Designing a minibinder against a Streptomyces NAD(P)H-binding protein

A phenylalanine stands on one of the target's helices, with several binder side chains gathered around its ring. The target is an NAD(P)H-binding protein from Streptomyces, possibly just one domain of it, and the binder has 83 residues. Every structure and every effect on binding here is computed by a model, and none is measured.

Target sequence: MIVVSAASGAFGRLVIDQLLARCPADRIVAAVRNPKGVADLAARGVRVRLGDYDDPATLRTAFEGADRLLLISSPELEPSRRVGQHHAAIDAARTAGVGAIVYTSFLGADTQAHGVTAAHHATERTLFASGLPHTLLRHPYYSEAFLNAGLRAAVTSGELASGAGGRGINTAFRSELAEAAAHVLTEDCHLGHAYDFTGNL

Starting binder: GVTRVTMTLTPTAFTVAFEFESDGEDKTLNVVFDLDGDLDDDDDAYTIKGVRAYVVDEDGTRSPPSTDAEKDLYYDFLREATP

Predicted starting complex, target first:
């Protein structure tokens, strides 16, 4: 049984789509803050559970029976609150006897303890201290955010100034990262690995 | 709302500039991704080292995002851009 946390978000939904191509729907659990918001997943045979990063008791119940948990990082941007949510989720996973955690981390989280990587850095250290088997998926910045920024304008007139030699920035699409996550969740060879994902925008 | 988005890439920074109207004033939120200026020979893409933001008002004064509208625009984008 595979449990996906924060499954109603853009990344979680993409992962579930990929998992449905790889395993029976009844082996997939969507842990979400609002179960009513994912009736479409339930209609596809995915199990739905209440899992709220701010309510640890819901997390323990949501994670019961998981061979693998995809722990999608919380949408909270305040680092101390985000770390607290991730700590509660990891503690809930340990209490529930989860077989392994796959965590969506960030490039540089192994070495950079400040800024936007801070919560990921602390969460990786909590995972190591927990003793739980785990795999780290260190994502770059997401390509969709930059493309969607252009669509926010009333007039889509943004220009990307090209550097010499056609160089871009290291970003990746959520859809490609979700496919990789589904492979890690369904294959046995990934425990103890930290993967750095790269791309080009 | 947001009226124009401009993206500028240099060897040291990638900037996403959001032009928007707030309280009758035209402002620009600049989200700056600091780049690793030293690319490996085999890399075609800059690595992002960090992110910062500032707002430029109609007078050209720079400040951190401070109003609710400015913070919402910045943090919604940042939340979308990061794991």
């Amino acid at each position: 049984m595979i449990v996906v946390s924060a499954a109603s978000g853009a990344f979680g939904r993409l992962v579930i789509d990929q998992l449905l191509a790889r395993c029976p729907a009844d082996r997939i659990v969507a842990a979400v803050r609002n179960p009513k918001g994912v009736a479409d997943l339930a209609a596809r045979g995915v199990r739905v559970r209440l899992g709220d990063y701010d309510d640890p008791a819901t997390l323990r119940t949501a994670f019961e029976g998981a061979d693998r948990l995809l722990l999608i990082s919380s949408p909270e941007l305040e680092p101390s609150r985000r770390v607290g949510q991730h700590h509660a989720a990891i503690d809930a996973a340990r209490t529930a006897g989860v077989g392994a955690i796959v965590y969506t981390s960030f490039l540089g989280a192994d070495t950079q303890a400040h800024g936007v990587t801070a919560a990921h850095h602390a969460t990786e250290r909590t995972l190591f201290a927990s003793g739980l088997p785990h795999t780290l998926l260190r994502h770059p910045y997401y390509s969709e955010a930059f493309l969607n920024a252009g669509l926010r304008a009333a007039v889509t007139s943004g220009e990307l100034a090209s550097g010499a030699g056609g160089r871009g920035i290291n970003t990746a699409f959520r859809s490609e990262l979700a496919e990789a996550a589904a492979h890690v969740l369904t294959e046995d060879c990934h425990l103890g690995h930290a993967y750095d994902f790269t791309g080009n925008l | 709302g947001v009226t124009r988005v401009t993206m500028t890439l240099t060897p040291t920074a990638f900037t996403v500039a959001f032009e928007f109207e707030s309280d009758g004033e035209d402002k620009t939120l600049n989200v700056v991704f600091d780049l690793d200026g030293d690319l490996d020979d085999d890399d075609d893409a800059y690595t992002i080292k960090g992110v910062r933001a500032y707002v430029v008002d109609e007078d050209g004064t720079r400040s951190p995002p401070s109003t609710d509208a400015e913070k919402d625009l910045y943090y919604d984008f940042l939340r979308e851009a990061t794991p």

That phenylalanine is the target's Phe146. Swapped residues always belong to the binder, and the residues they touch to the target. Each design is built on and compared with the reference, the best design so far.

Design 1. Met7, on the first strand, lies against the target's Phe146, Ala149 and Leu160, while helical Arg79 touches Leu77 and hydrogen-bonds to Pro75's backbone. Is the effect of p.Met7Phe/Arg79Asn on affinity positive, negative, or null? Prediction: Null. Phe7 meets Gly150 and Leu160, and Asn79 retains only Leu77. Both positions seem to have some latitude. The reference stays.

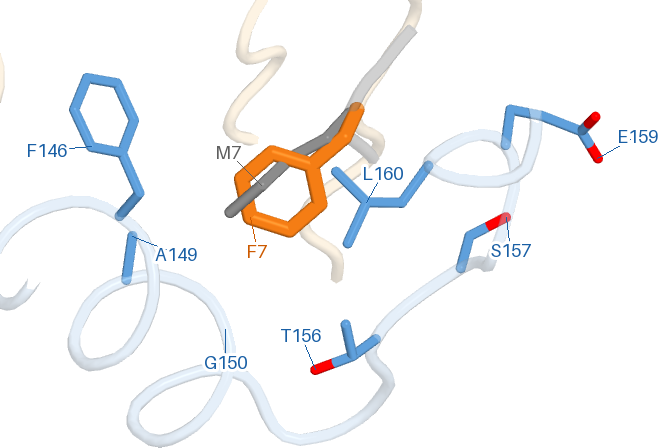
The p.Met7Phe swap by the target's Phe146, Gly150 and Leu160, with the old side chain gray, the new one orange and target residues blue. Only one of the repeated predictions is pictured each time, with dashes for its possible hydrogen bonds; the text follows the consensus of the predictions, so the two can differ.

Design 2. Strand residue Arg4 touches the target's Ser157, and loop residue Ile48 rests on Tyr141. Would ordering p.Arg4Leu/Ile48Trp give us a better binder? Prediction: No, a far worse one. Leu4 meets Leu151, and Trp48 spreads across Tyr141 and Ile169 through Thr171, but contacts elsewhere with Ala149 and Asn200 vanish. The bulky indole may unseat the binder.

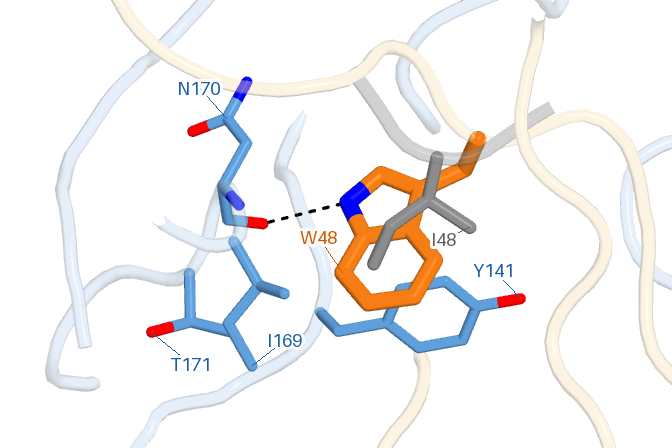
The p.Ile48Trp swap with the target's Tyr141, Ile169, Asn170 and Thr171.

Design 3. Next to Arg79 and its Pro75 bond, Glu80 touches the target's Ala145 and hydrogen-bonds to Asn148. Say we engineer in p.Arg79Leu/Glu80Lys: gain, loss, or no real change? Prediction: Loss. Leu79 merely rests on Pro75, and Lys80 keeps only a backbone bond to Arg174. Since the first design tolerates losing Arg79, the charge reversal near the target's arginines is the likelier cause.

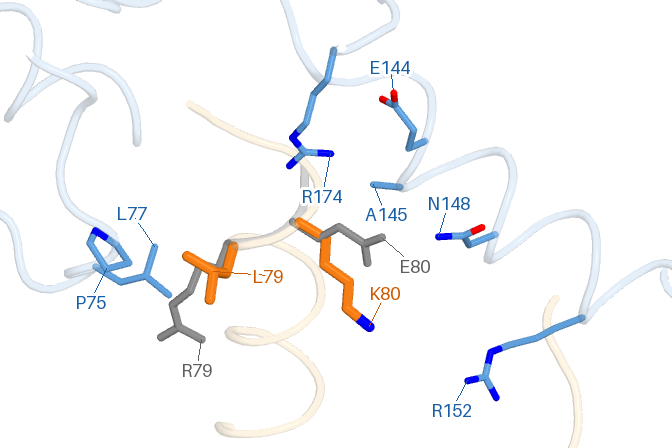
The p.Arg79Leu/Glu80Lys swaps with the target's Pro75, Asn148, Arg152 and Arg174.

Design 4. Val2, on the first strand, grazes the target's Arg152, and helical Leu78 sits against Val116. Is p.Val2Ala/Leu78Phe worth synthesizing for tighter binding? Prediction: No, it probably binds worse. Ala2 makes no lasting contact. Phe78 adds Tyr141, but its neighbor Arg79 leaves Pro75, suggesting that the ring shifts the helix.

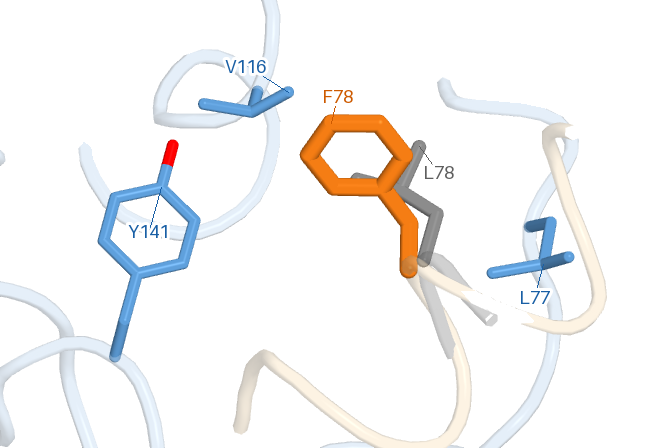
The p.Leu78Phe swap with the target's Leu77, Val116 and Tyr141.

Design 5. Met7 also pairs its backbone with the target's Glu159 and Ala161, and loop residue Leu39 leans on Arg167. Does p.Met7Gln/Leu39Gln affect binding? Prediction: It doesn't appear to. Gln7 trades methionine's contacts for a hydrogen bond to Phe146's backbone, and Gln39 only brushes Arg167. Gains and losses may cancel, and the reference stays.

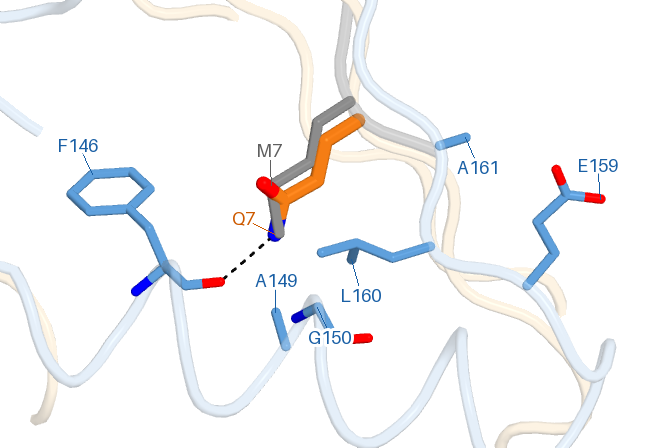
The p.Met7Gln swap with the target's Phe146, Ala149 and Leu160.

Design 6. Phe14, on the second strand, shares the target's Phe146 with Met7 and also touches Ile169. Is the effect of p.Met7Gln/Phe14Tyr positive, negative, or null? Prediction: Positive, and this becomes the reference. Gln7 again bonds to Phe146's backbone, Tyr14 keeps both partners, and the binder's Ile48 gains Ile169. Tyrosine may help by preserving the ring while adding a polar tip, though neither swap is tested alone.

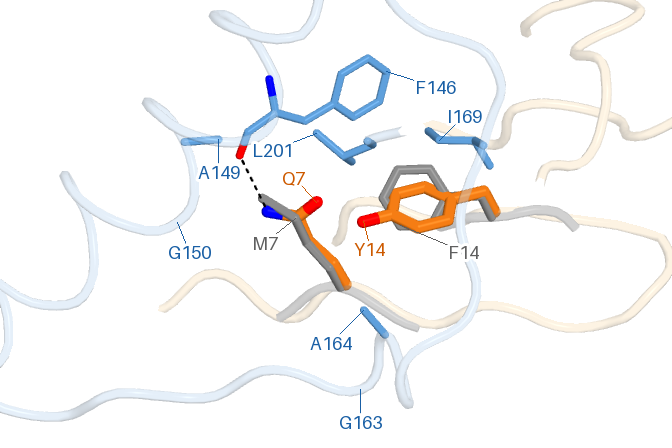
The p.Met7Gln/Phe14Tyr swaps with the target's Phe146, Ala149 and Ile169.

Design 7. Val51, on the fourth strand, touches the target's Val116, and Thr82, in the tail, lies against Phe106 and Tyr141. Would ordering p.Val51Ala/Thr82Lys give us a better binder? Prediction: No, a much worse one. Ala51 hardly reaches Val116, and Lys82 loses Phe106 and sits near the target's own Arg82. Lost packing and repulsion between positive charges could both contribute.

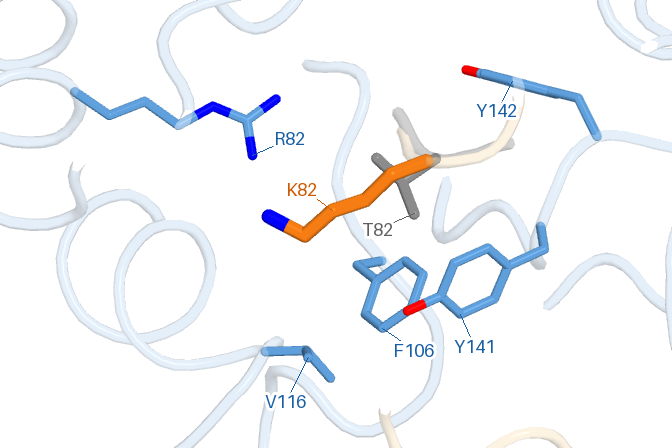
The p.Thr82Lys swap with the target's Arg82, Phe106 and Tyr141.

Design 8. Strand residue Thr3 skims the target's Ala153 and Ser157, while Ile48 now bridges Tyr141 and Ile169. Say we introduce p.Thr3Leu/Ile48Tyr: gain, loss, or no real change? Prediction: A large loss. Leu3 stays peripheral. Tyr48 gains hydrogen bonds with Gln112 and Asn170 but loses Ile169, and the binder's Tyr46 loses its backbone bond to Gly168. Again, a large ring at 48 seems to disturb its surroundings.

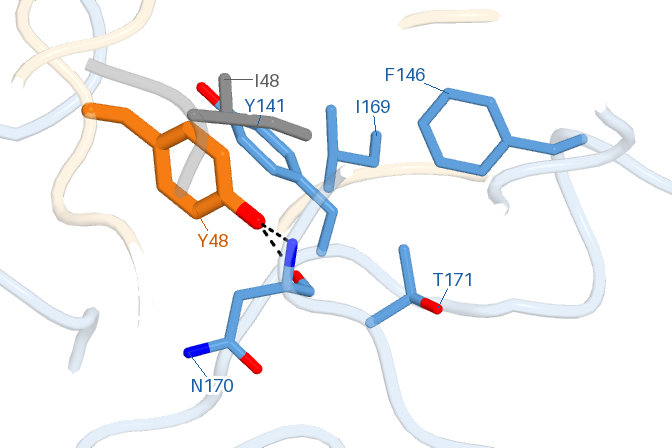
The p.Ile48Tyr swap with the target's Tyr141, Ile169 and Asn170.

Design 9. Thr10, on the first strand, has no steady partner, and loop residue Thr47 just reaches the target's Asn170. Is p.Thr10Asn/Thr47Asn worth synthesizing? Prediction: Yes, likely worth it, so both swaps carry forward. Asn10 remains free, while Asn47 hydrogen-bonds to Asn170. Amides can both donate and accept hydrogen bonds, which makes this pairing a plausible source of the gain.

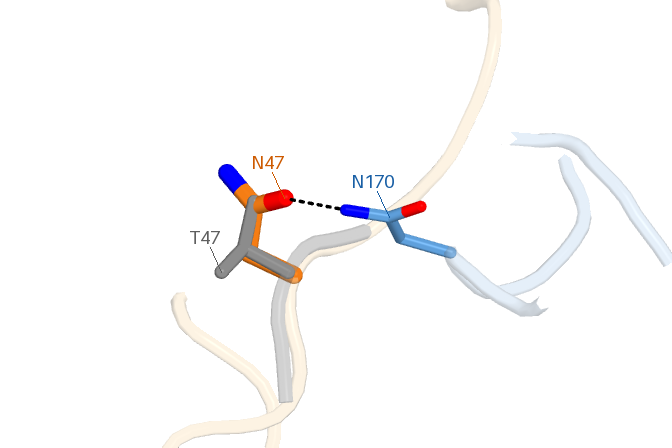
The p.Thr47Asn swap with the target's Asn170.

Design 10. In the same loop, Ala45 nestles against the target's Gly168, Ile169, Asn170 and Asn200, and Tyr46 lies on Arg167. Does p.Ala45Asp/Tyr46Asp affect binding? Prediction: It seems to, as binding weakens. Asp45 loses both asparagines, and Asp46 keeps its backbone bonds but leaves Arg167. Even beside an arginine, negative charge apparently cannot replace close packing.

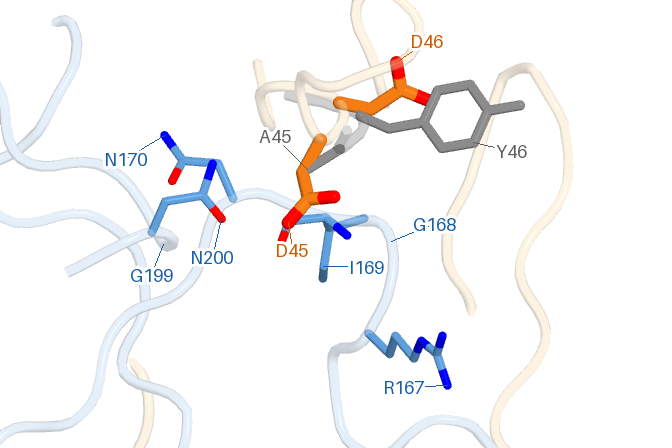
The p.Ala45Asp/Tyr46Asp swaps with the target's Arg167, Ile169, Asn170 and Asn200.

Design 11. Val51 rests on the target's Val116, and helical Ala81 bonds backbone to backbone with Tyr142. Is the effect of p.Val51Thr/Ala81Gly positive, negative, or null? Prediction: Strongly negative. Thr51 exchanges Val116 for a hydrogen bond to Tyr141. Gly81 keeps its bond, but the helix loses contacts with Pro75 and Leu77. Glycine may loosen the helix, and weaker nonpolar packing at 51 may again be costly.

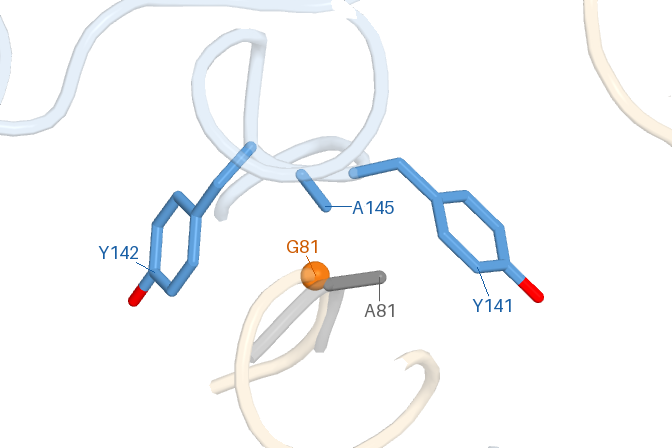
The p.Ala81Gly swap with the target's Tyr141, Tyr142 and Ala145.

Design 12. On the first strand, Val2 currently has no firm contact, and Val5 covers the target's Ala149 and Ala153. Would ordering p.Val2Trp/Val5Asn give us a better binder? Prediction: No, a worse one. Trp2 only grazes Gly158, and Asn5 has no steady partner. An amide is probably a poor match for two alanine methyl groups.

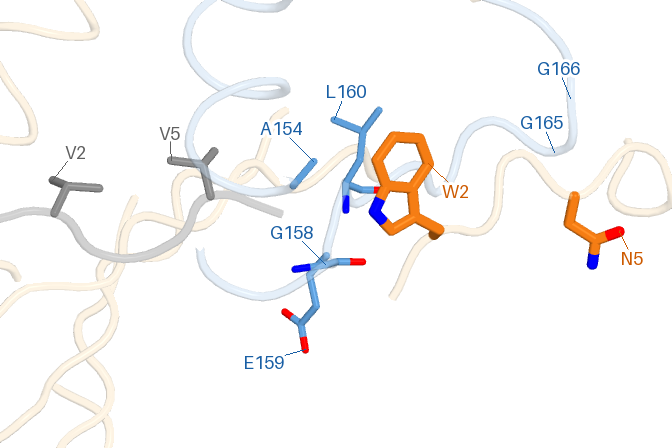
The p.Val2Trp/Val5Asn swaps near the target's Ala154, Gly158 and Leu160, with the old binder laid onto the new pose.

Design 13. Loop residues Pro11 and Asp43 make no lasting contact with the target. Say we engineer in p.Pro11Asp/Asp43Ala: gain, loss, or no real change? Prediction: Gain, giving a new reference. Asp11 stays free, Ala43 settles on the target's Thr198, and the binder's Val2 now engages Arg152, Ala153 and Ala154. A small, uncharged side chain may let the loop approach more closely, though the contacts don't explain the distant shift at Val2.

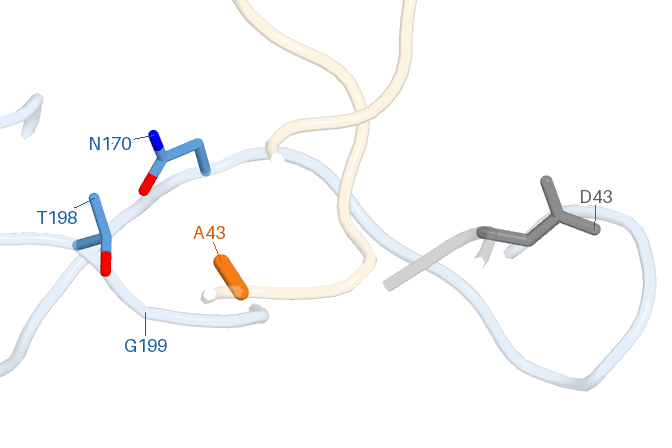
The p.Asp43Ala swap with the target's Asn170, Thr198 and Gly199, the old binder laid onto the new pose.

Design 14. Gln7 now hydrogen-bonds to the backbones of the target's Phe146 and Gly158, and Leu39 still leans on Arg167. Is p.Gln7Trp/Leu39Glu worth synthesizing? Prediction: No, it probably binds far worse. Trp7 loses both bonds and scarcely touches the target, Glu39 forms no salt bridge, and the binder's Val2 loses Arg152 and Ala154. Phenylalanine is tolerated at 7 in the first design, so tryptophan may exceed the room now available.

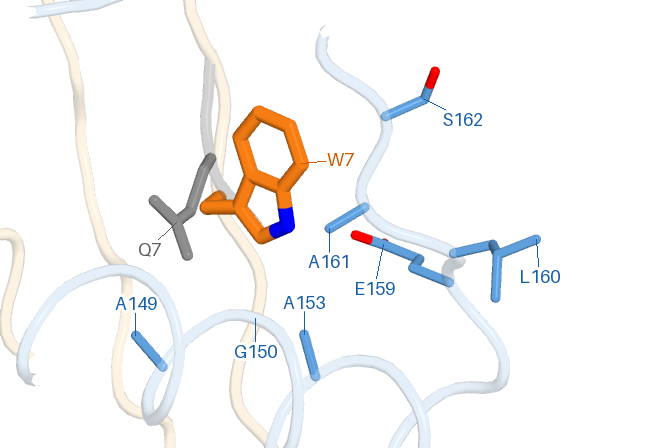
The p.Gln7Trp swap with the target's Gly150, Glu159 and Leu160.

Design 15. Val5 sits against the target's Ala149, Gly150 and Gly158, while Lys49, on the fourth strand, brushes Gln112. Does p.Val5Tyr/Lys49Tyr affect binding? Prediction: It seems to, and binding weakens. Tyr49 rests on Gln112, and Tyr5 hydrogen-bonds to Phe146's backbone, while the binder's Gln7 loses its bonds to Phe146 and Gly158. The tyrosine at 5 may displace the glutamine.

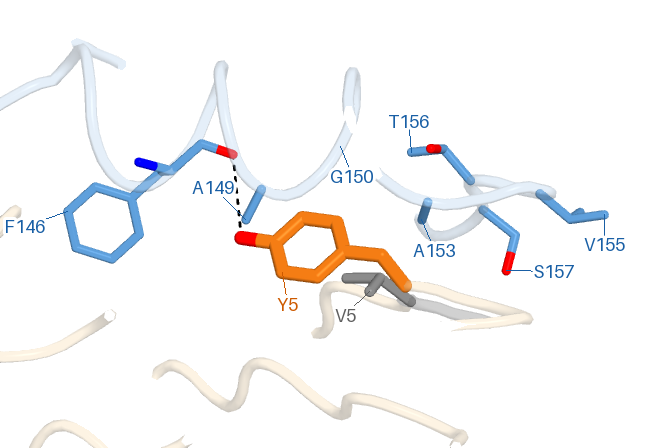
The p.Val5Tyr swap with the target's Phe146, Ala149, Gly150 and Ser157.

The best overall is design 13, carrying p.Met7Gln/Thr10Asn/Pro11Asp/Phe14Tyr/Asp43Ala/Thr47Asn. It is predicted to bind far better than the starting binder, and its interface is modelled with confidence.

Final binder: GVTRVTQTLNDTAYTVAFEFESDGEDKTLNVVFDLDGDLDDDADAYNIKGVRAYVVDEDGTRSPPSTDAEKDLYYDFLREATP

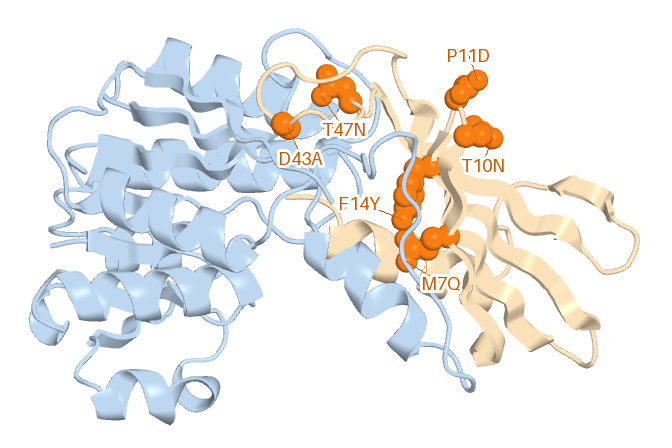
The final complex, with the target pale blue, the binder pale orange and the side chains that differ from the start as orange spheres.

So what does this target want? Because the swaps come in pairs, preferences at single positions remain inferences. The predictions favor a nonpolar cover for the target's Phe146, supplied by the binder's Tyr14, Val16, Phe33 and Phe77, with Tyr14 and Gln7 also hydrogen-bonding to target backbone. They favor compact aliphatic side chains at binder positions 5, 48, 51 and 78.

Along the target's Arg167 to Asn170 loop and nearby Thr198, they favor the binder's small Ala43 and Ala45, aromatic Tyr46 and amide Asn47. The binder's Asp44 and Glu80 supply negative charges for the target's Arg167 and Arg152, while Ala81, Thr82 and Pro83 seat the tail among the target's Phe106, Tyr141 and Tyr142.

The predictions argue against large rings at binder positions 5, 48 and 78, tryptophan at 7, lysine at 80 or 82, aspartates at 45 and 46, and glycine at 81. They favor new contacts that leave the neighboring ones intact.